Target, a DUF2141 domain-containing protein from Spirosomataceae: MSIFLAALLALPRPAPNPPNKATLTVEIRNIRDNEGRIQLGLFKPSAGFPDKAKPFDTRMIAATKGSVQLVFAVEPGEYALAAYHDINSNGKLDTRLLGIPKEPYGFSNNVRPRMSAPSFADCKVVIGHDNKVIHIQLK

Starting binder, a nanobody, numbered sequentially along the chain shown: QVQLVESGGGLVQAGGSLRLSCAASGSTSSFLSMGWYRQAPGKQRELVAAIILGFIRRYADSVKGRFTLSRDNAKNTVYLQMNSLKPEDTAVYYCNVRNILDYWGQGTQVTVSS

Predicted complex (target, then binder):
């Protein structure tokens, strides 16, 4: 019986976005290993971004060396994104505290912090009615 | 510079609760992470719980379901609510905050007696 194979070959198309939403595709790059998960936060304008604001939406995917893609359906507006490679999320927490490797992170517009985390304005991405693709480099 | 003030440690019987707090002062800059580590005698210091980028929470497996990390953004303070405490939770608990640099508290002793 080939019902399973036929079902795989005939998978339905993804549902279209609701009216007035665009697809924001985020490619997370420079993933150095297959351990753990990539966590991504999507934020609306806030003076508290990134660490004192609640994300509007979040995504999480298993880490794959190289890159992964994560997708949001969003209304037109201004957004910022923060990404984190949570290397130990699928296993035991790293118990070696001294010299703990800093886990990679990234922000939209690839802003690199100098003294503190960047502002929303530094990371701002404007989404209109058209689909958009952005890239975030982890470092 | 960032200064960390830890409080809330002490002696408690097994099954009891404690709430640790860590207030960060000296800077109003954002932090990439805030959290708690612990070190028992003869053991390496280990992560207990952390908030990363404000929305990602990590817990050691040994404390999941018993410990809850929370944050008061206005006070730049992170809290660790420790419930159902066990003797193996006995350790010095250290606050850690991270931006470009790591900052550590001096530690607060938690002792859980049977």
């Amino acid at each position: 019986m080939s019902i399973f194979l036929a079902a795989l070959l005939a998978l339905p198309r993804p549902a279209p976005n609701p009216p007035n939403k665009a697809t924001l595709t985020v490619e997370i790059r420079n993933i150095r290993d297959n351990e753990g998960r990539i966590q991504l936060g999507l934020f609306k304008p806030s003076a508290g971004f990134p660490d004192k604001a609640k994300p509007f939406d979040t995504r999480m995917i298993a880490a794959t060396k190289g890159s992964v893609q994560l997708v949001f359906a969003v209304e037109p507006g201004e957004y910022a994104l923060a990404a984190y490679h949570d290397i130990n999320s699928n296993g035991k927490l790293d118990t070696r505290l001294l010299g703990i490797p800093k886990e990679p992170y990234g922000f939209s517009n690839n802003v690199r912090p100098r003294m503190s985390a960047p502002s929303f304005a530094d990371c701002k991405v404007v989404i209109g009615h058209d689909n958009k693709v952005i890239h975030i480099q982890l470092k | 510079q960032v200064q960390l003030v830890e409080s809330g440690g002490g002696l408690v019987q097994a099954g009891g609760s404690l709430r640790l707090s860590c207030a960060a002062s000296g800077s109003t800059s954002s932090f990439l992470s805030m959290g708690w580590y612990r070190q028992a005698p003869g053991k390496q210091r280990e992560l207990v719980a952390a908030i990363i980028l404000g929305f990602i929470r990590r817990y050691a497996d040994s404390v999941k379901g018993r410990f809850t990390l929370s944050r008061d953004n206005a006070k730049n303070t992170v809290y660790l609510q420790m419930n159902s405490l066990k003797p193996e939770d006995t350790a010095v608990y250290y606050c850690n905050v991270r931006n470009i640099l790591d900052y550590w508290g001096q530690g607060t002793q938690v002792t859980v007696s049977s």

All structures here were predicted, and the binding outcomes were computed from them; nothing was measured in a laboratory.

The site combined several surfaces. Its strands offered a greasy, aromatic patch (A82, Y84, Y105, F107) beside two acids, D86 and E103. Around them lay a loop from G48 to P55 containing D51 and K52, another from N88 to P101, and a third from P113 to P118.

In the starting model, the binder's CDR2 covered the strands. L53 packed on A82 and F107, I56 on Q39 and Y84, and F55 sat among L40, G41, F43, P55 and T58. R58 formed salt bridges with D86 and E103. CDR1 and framework R71 met D51, while I100 in CDR3 packed on R114 and M115.

### I56M and Y59L

Two CDR2 replacements were made. I56 packed on the target's Q39 and Y84; Y59 had no lasting contact with the target.

In the presence of I56M and Y59L, predicted binding to the target appeared diminished, and the template was kept.

M56 still packed on Q39 and Y84, and L59 remained without a partner. R58 gained packing on N88. These contacts did not explain the decline.

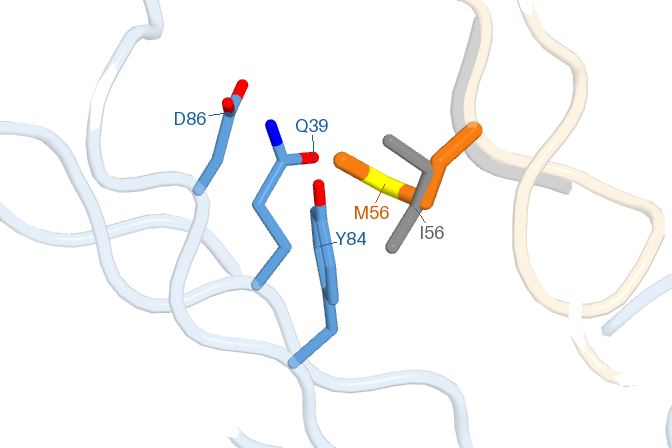
Close-up of I56M with the target's Q39, Y84 and D86; the old side chain is gray, the new one orange and the target's residues blue. Dashes in these pictures mark polar contacts in a single prediction; a bond that most other predictions lack is treated as absent in the text.

### R58K and I100V

R58, in CDR2, packed on D86 and bridged D86 and E103. I100, in CDR3, packed on R114 and M115, and its backbone hydrogen-bonded to K102.

Predicted affinity annotation (R58K, I100V): improvement over the running best. Both replacements entered the template.

K58 kept both salt bridges and added a side-chain hydrogen bond to the backbone of I87. V100 lost the K102 hydrogen bond but packed on P113 as well as R114 and M115. Retaining a positive charge beside two acids probably helped, though the design did not separate the two replacements.

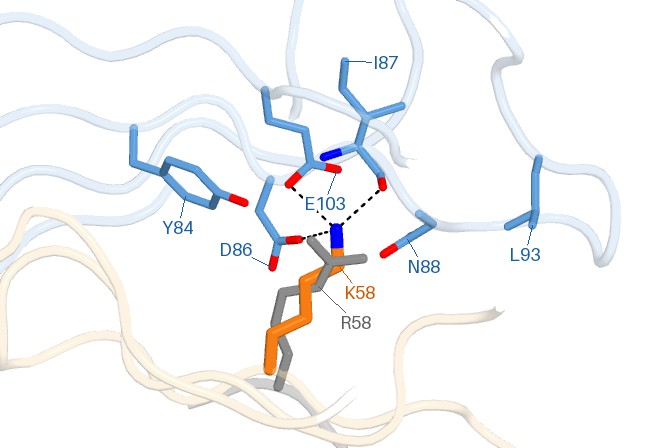
Close-up of R58K with the target's Y84, D86, I87, N88, L93 and E103.

### F31L and K58Y

F31, in CDR1, made a backbone hydrogen bond to D51. K58 held D86 and E103 through its charge and also reached the backbone of I87.

F31L and K58Y on the target: probable impairment, and a large one. The template stood.

L31 kept the backbone hydrogen bond, but Y58 packed only on N88, and S30 lost its hydrogen bond to D51. Tyrosine has no positive charge to pair with the acids, which was the likeliest reason for the drop.

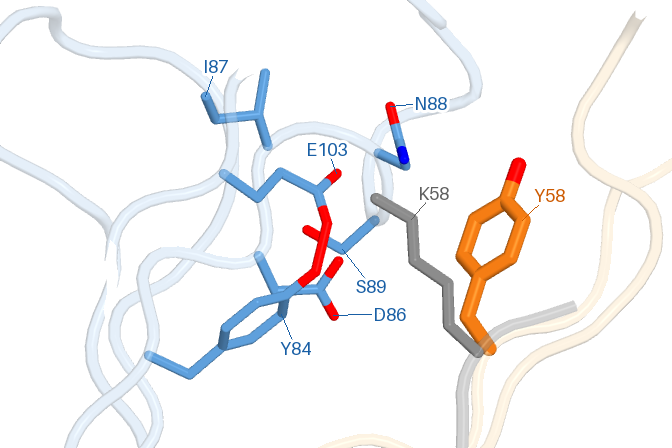
Close-up of K58Y with the target's Y84, D86, I87, N88, S89 and E103.

### T28D, S30N and M34K

All three replacements fell in CDR1. T28 only grazed S116, S30 hydrogen-bonded to D51, and M34 had no lasting contact with the target.

A change was made to the binder: T28D, S30N and M34K. The predicted outcome for binding was an improvement, and all three were carried forward.

The N30 side chain hydrogen-bonded to the backbone of F49, D51 and A117, while its own backbone paired with that of A117. K34 formed a salt bridge with D51, and F31 now packed on that acid. D28 had no lasting contact. The new polar and charged contacts plausibly helped, but the credit could not be divided.

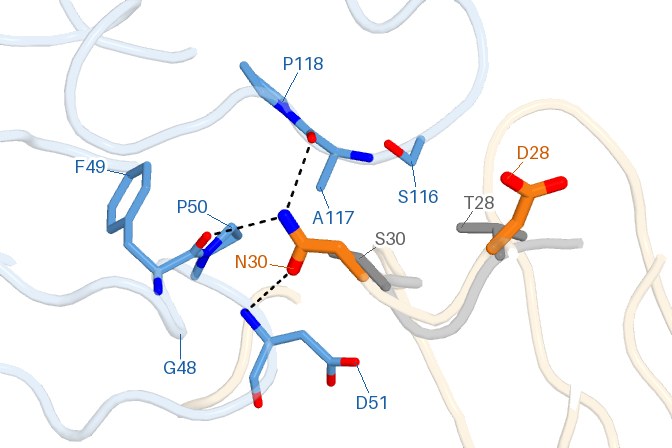
Close-up of S30N and T28D with the target's G48, F49, P50, D51, S116, A117 and P118.

### S29K, K58L and V100L

S29, in CDR1, brushed D51 and K52. K58 bridged D86 and E103 and hydrogen-bonded to N88. V100 packed on P113, R114 and M115.

S29K, K58L and V100L were examined next. Predicted call: reduced binding. The template did not change.

K29 made only glancing contact with D51, M115 and S116. L58 skimmed Y84 and D86 without a salt bridge, and L100 had a looser hold on R114 and M115. An uncharged side chain facing two acids was a likely part of the cost.

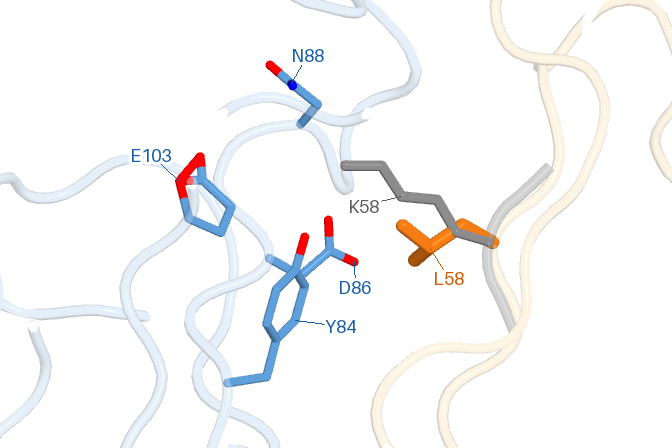
Close-up of K58L with the target's Y84, D86, N88 and E103.

### L53N and R98N

L53, in CDR2, packed on A82 and F107. R98, in CDR3, lightly touched I100, P101 and K102.

With L53N and R98N in place, predicted binding to the target was far weaker than for the running best. Neither was kept.

The binder settled in a different pose. There the N53 side chain hydrogen-bonded to the backbone of E103 and packed on Y105, while that of N98 hydrogen-bonded to the backbone of I100 and packed on K102. A polar residue replacing a greasy one may have weakened the old arrangement, but the altered pose obscured each replacement's share.

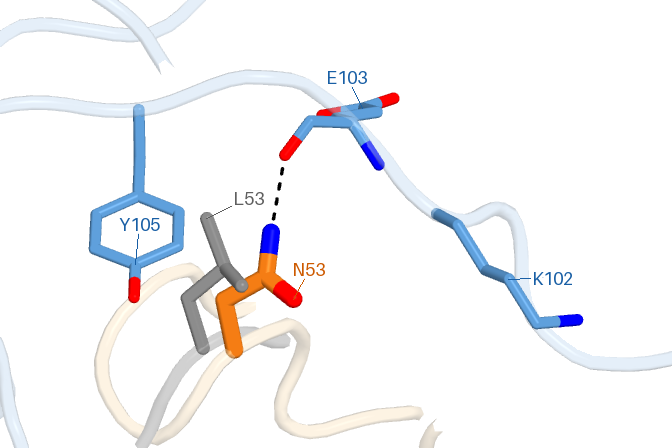
Close-up of L53N with the target's K102, E103 and Y105, the old binder laid onto the new pose.

### S33G, R98P and N99W

S33, in CDR1, had no lasting target contact, and R98 lightly touched I100, P101 and K102. The N99 side chain hydrogen-bonded to the backbone of M115 and packed on M115 and S116.

In the presence of S33G, R98P and N99W, predicted binding to the target appeared greatly diminished. The template was retained.

G33 and P98 made no lasting contacts. W99 packed on Y84, K102 and Y105 instead of M115 and S116, and N30 lost its side-chain contacts with A117. The larger aromatic ring may not have fitted N99's old place, though three replacements came together.

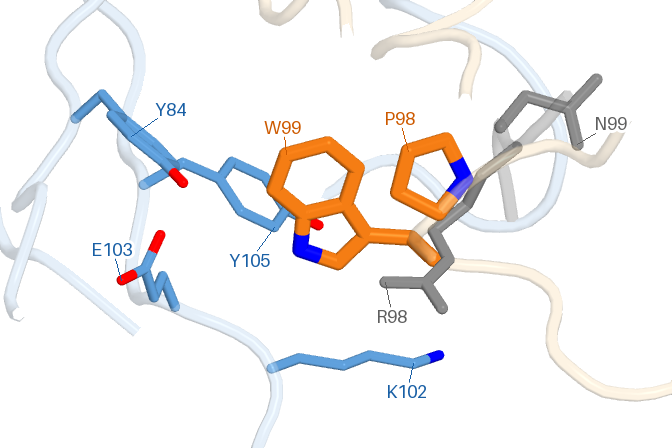
Close-up of N99W and R98P with the target's Y84, K102, E103 and Y105, the old binder laid onto the new pose.

### S29L and L101R

S29 brushed D51 and K52 from CDR1; L101, in CDR3, had no lasting target contact.

Predicted affinity annotation (S29L, L101R): improvement over the running best. Both joined the template.

L29 made a backbone hydrogen bond to K52, and D28 began packing on M115. R101 still touched nothing steadily, and N99 lost its hydrogen bond to M115. The CDR1 gains may have contributed, but the contacts left R101's part unclear.

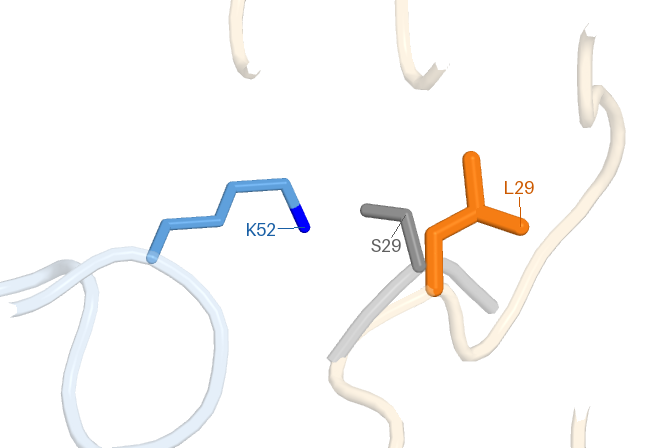
Close-up of S29L with the target's K52.

### L29Y and R98F

L29 held K52 through a backbone hydrogen bond. R98 now packed on I100 and P101.

L29Y and R98F on the target: probable impairment. The template stayed as it was.

Y29 merely brushed D51, and F98 packed on P101 alone. L47 gained packing on I100, but D28 lost M115. The reduced contact around both loops was consistent with the decline, without showing which replacement mattered more.

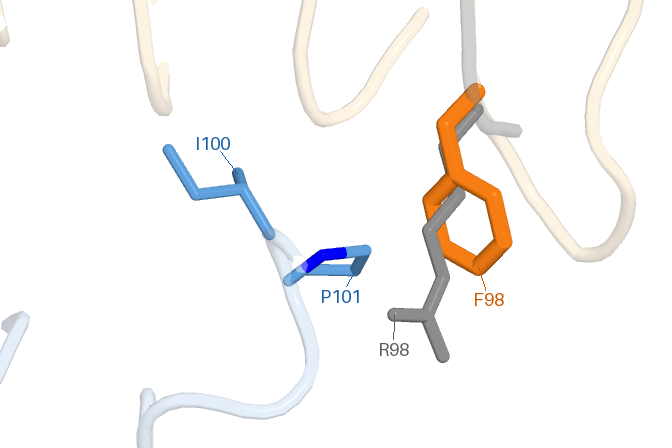
Close-up of R98F with the target's I100 and P101.

### L32F, N99V and D102E

L32, in CDR1, packed on Y105, F107, P113 and A117. In CDR3, N99 packed on S116 and D102 on G99.

A change was made to the binder: L32F, N99V and D102E. The predicted outcome for binding was a decline, so none was adopted.

F32 packed only on Y105. V99 touched both M115 and S116, while E102 had just a slight contact with I100. D28 and V100 also lost M115. The bulkier ring at 32 possibly fitted this greasy pocket less well, but its effect was not isolated.

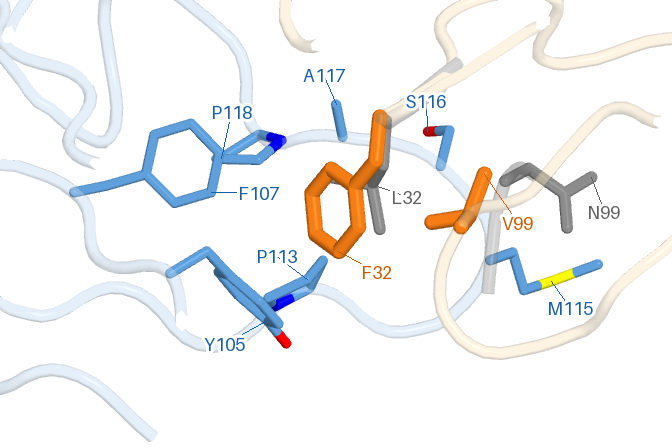
Close-up of L32F and N99V with the target's Y105, F107, P113, M115, S116, A117 and P118.

### N30K and L53F

The N30 side chain hydrogen-bonded to the backbone of F49, D51 and A117. L53 packed on A82 and F107.

N30K and L53F were examined next. Predicted call: reduced binding. The template held.

The K30 side chain reached the backbone of A47 and F49, and F53 packed broadly on A82, A83, Y84, Y105 and F107. Yet F31 lost D51 and D28 lost M115. The wider aromatic packing did not bring a predicted gain, and the contacts did not settle why.

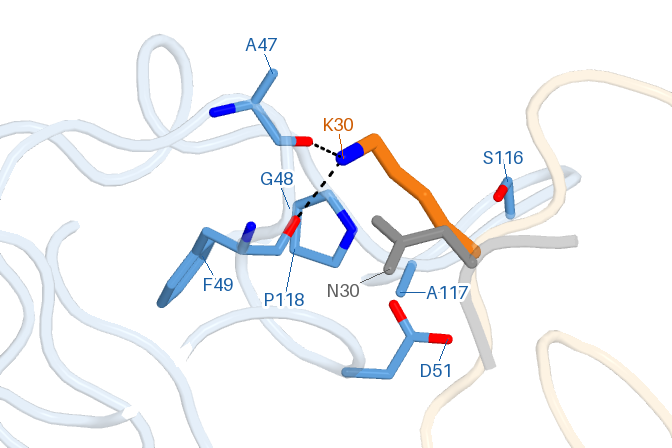
Close-up of N30K with the target's A47, G48, F49, D51, S116, A117 and P118.

### K58R and Y59S

K58 bridged D86 and E103 and hydrogen-bonded to the backbone of N88. Y59 lightly touched N90 and G91.

With K58R and Y59S in place, predicted binding to the target was about the same as for the running best. The template was left unchanged.

R58 kept both salt bridges, hydrogen-bonded to Y84 and packed on N88. S59 had no lasting contact. Lysine and arginine carry the same charge, which likely explained how the bridges survived.

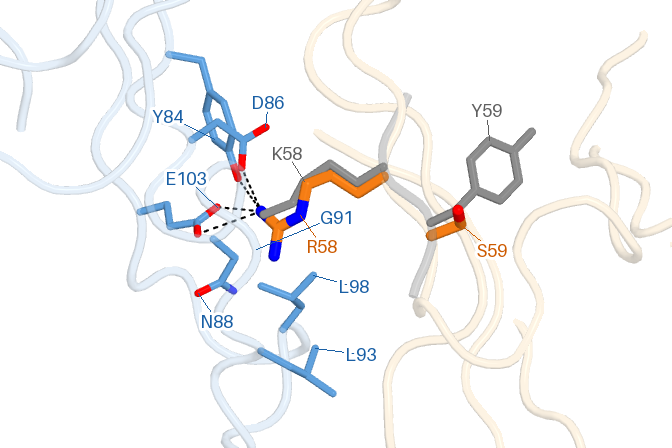
Close-up of K58R and Y59S with the target's Y84, D86, N88, G91, L93, L98 and E103.

### G54S, Y59V and N96L

In CDR2, G54 brushed P50, D51 and A53, and Y59 brushed N90 and G91. N96, in CDR3, had no lasting target contact.

In the presence of G54S, Y59V and N96L, predicted binding to the target appeared diminished. None was carried forward.

The S54 side chain hydrogen-bonded to the backbone of P50 and A53 and packed on D51, while L53 gained P50. V59 and L96 found no lasting partners, and D28 lost M115. The added contacts at 54 did not account for the result.

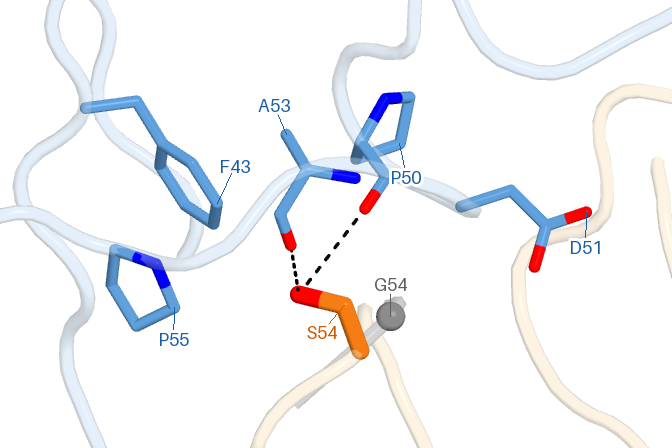
Close-up of G54S with the target's F43, P50, D51, A53 and P55.

### D28R and Y59S

D28, in CDR1, packed on M115; Y59 lightly touched N90 and G91.

Predicted affinity annotation (D28R, Y59S): decline from the running best. The template remained in place.

Neither R28 nor S59 made a lasting contact. The N30 side chain lost A117 and F31 lost D51, although N99 regained a hydrogen bond to the backbone of M115. The disturbed CDR1 contacts were a plausible cause. Y59S had also been present in the design with K58R, where predicted binding held, so D28R was the likelier source.

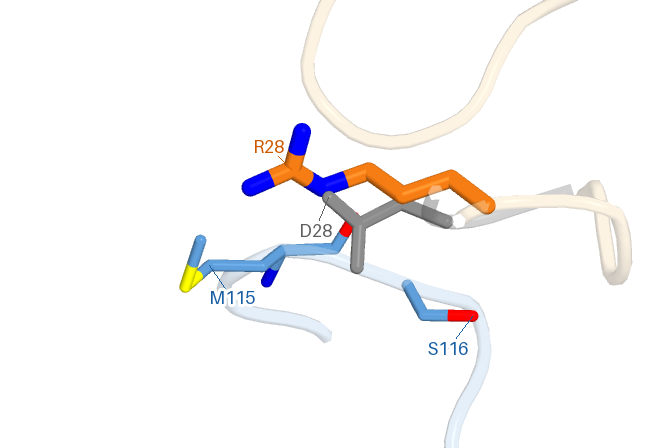
Close-up of D28R with the target's M115 and S116.

### K34R, I56Y and N99Y

K34 formed a salt bridge with D51, I56 packed on Q39 and Y84, and N99 packed on S116.

K34R, I56Y and N99Y on the target: probable impairment, again large. All three were set aside.

The pose changed. R34 had no lasting contact, Y56 moved to P113, M115, S116 and A117, and Y99 only grazed K54. Two bulky aromatic residues may have disfavored the old arrangement, but the shift prevented a verdict on any one replacement.

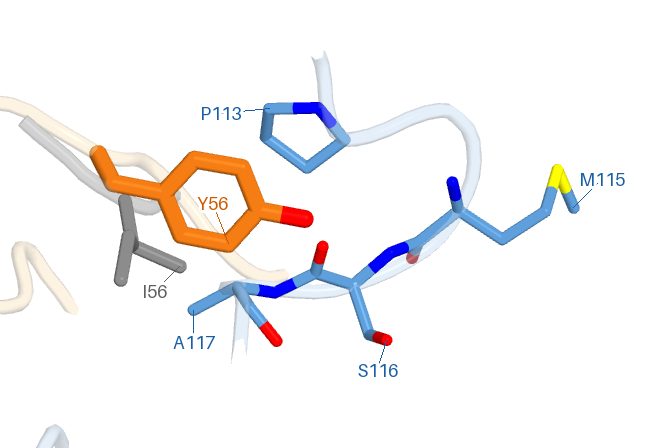
Close-up of I56Y with the target's P113, M115, S116 and A117, the old binder laid onto the new pose.

### D28T, K34M and D102E

D28 packed on M115, K34 bridged D51, and D102 packed on G99.

A change was made to the binder: D28T, K34M and D102E. The predicted outcome for binding was a large decline, and the template was kept.

None of the new residues made a lasting contact. The N30 side chain lost its hydrogen bonds to the backbone of D51 and A117, and F31 lost D51. Uncharged methionine could not replace lysine's salt bridge, a likely contributor to the loss.

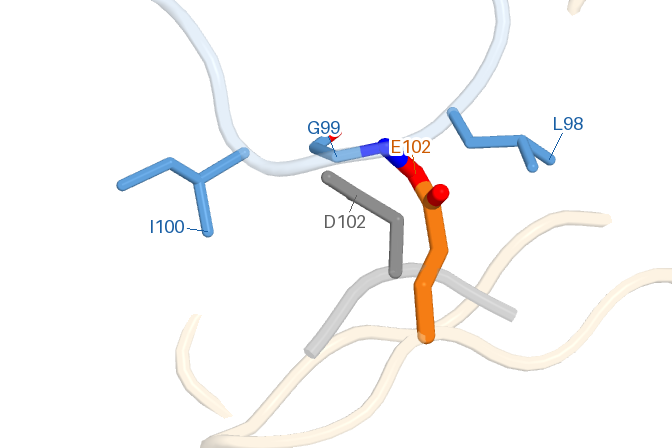
Close-up of D102E with the target's L98, G99 and I100.

### The best design

The best design was the template formed by S29L and L101R on top of the earlier gains. Relative to the start it carried T28D, S29L, S30N, M34K, R58K, I100V and L101R, and its predicted binding was far better.

Final binder: QVQLVESGGGLVQAGGSLRLSCAASGSDLNFLSKGWYRQAPGKQRELVAAIILGFIRKYADSVKGRFTLSRDNAKNTVYLQMNSLKPEDTAVYYCNVRNVRDYWGQGTQVTVSS

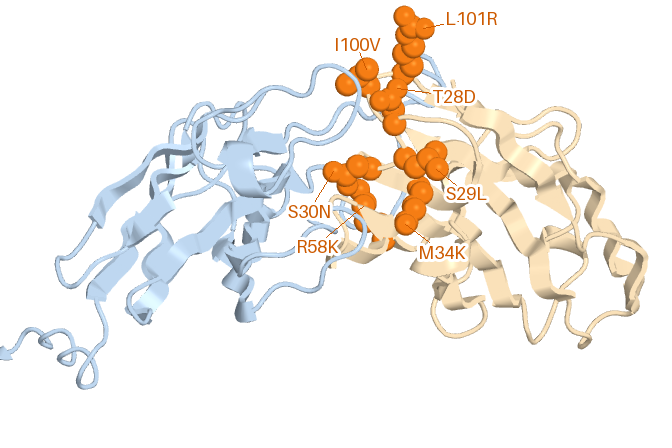
The whole final complex, target pale blue and binder pale orange, with the side chains that differ from the start as orange spheres.

### What this target wants from a binder

The clearest preference was for positive charge at 58, facing D86 and E103. Lysine and arginine both kept the salt bridges, whereas designs with tyrosine or leucine there were predicted to be weaker. Position 34 favored lysine opposite D51; the designs with arginine or methionine fared much worse, though each carried other replacements.

In CDR1, the predictions favored a small polar asparagine at 30, able to reach the backbone of F49, D51 and A117. Aspartate at 28 and leucine at 29 also belonged to improved designs, but their separate contributions were unresolved.

The greasy strands favored L32, L53, F55 and I56. F55 was never varied. Replacements at the other three accompanied declines, so leucine at 32 and 53 and isoleucine at 56 are the safer choices. V100 suited the P113 to M115 stretch better than leucine in the designs tried, again without isolation.

The predictions advise against removing charge at 58, and suggest caution with bulky aromatics at 32, 56 and 99 or changes at R98 and D102. More contacts did not guarantee better predicted binding: F53 and S54 both gained them in designs that declined.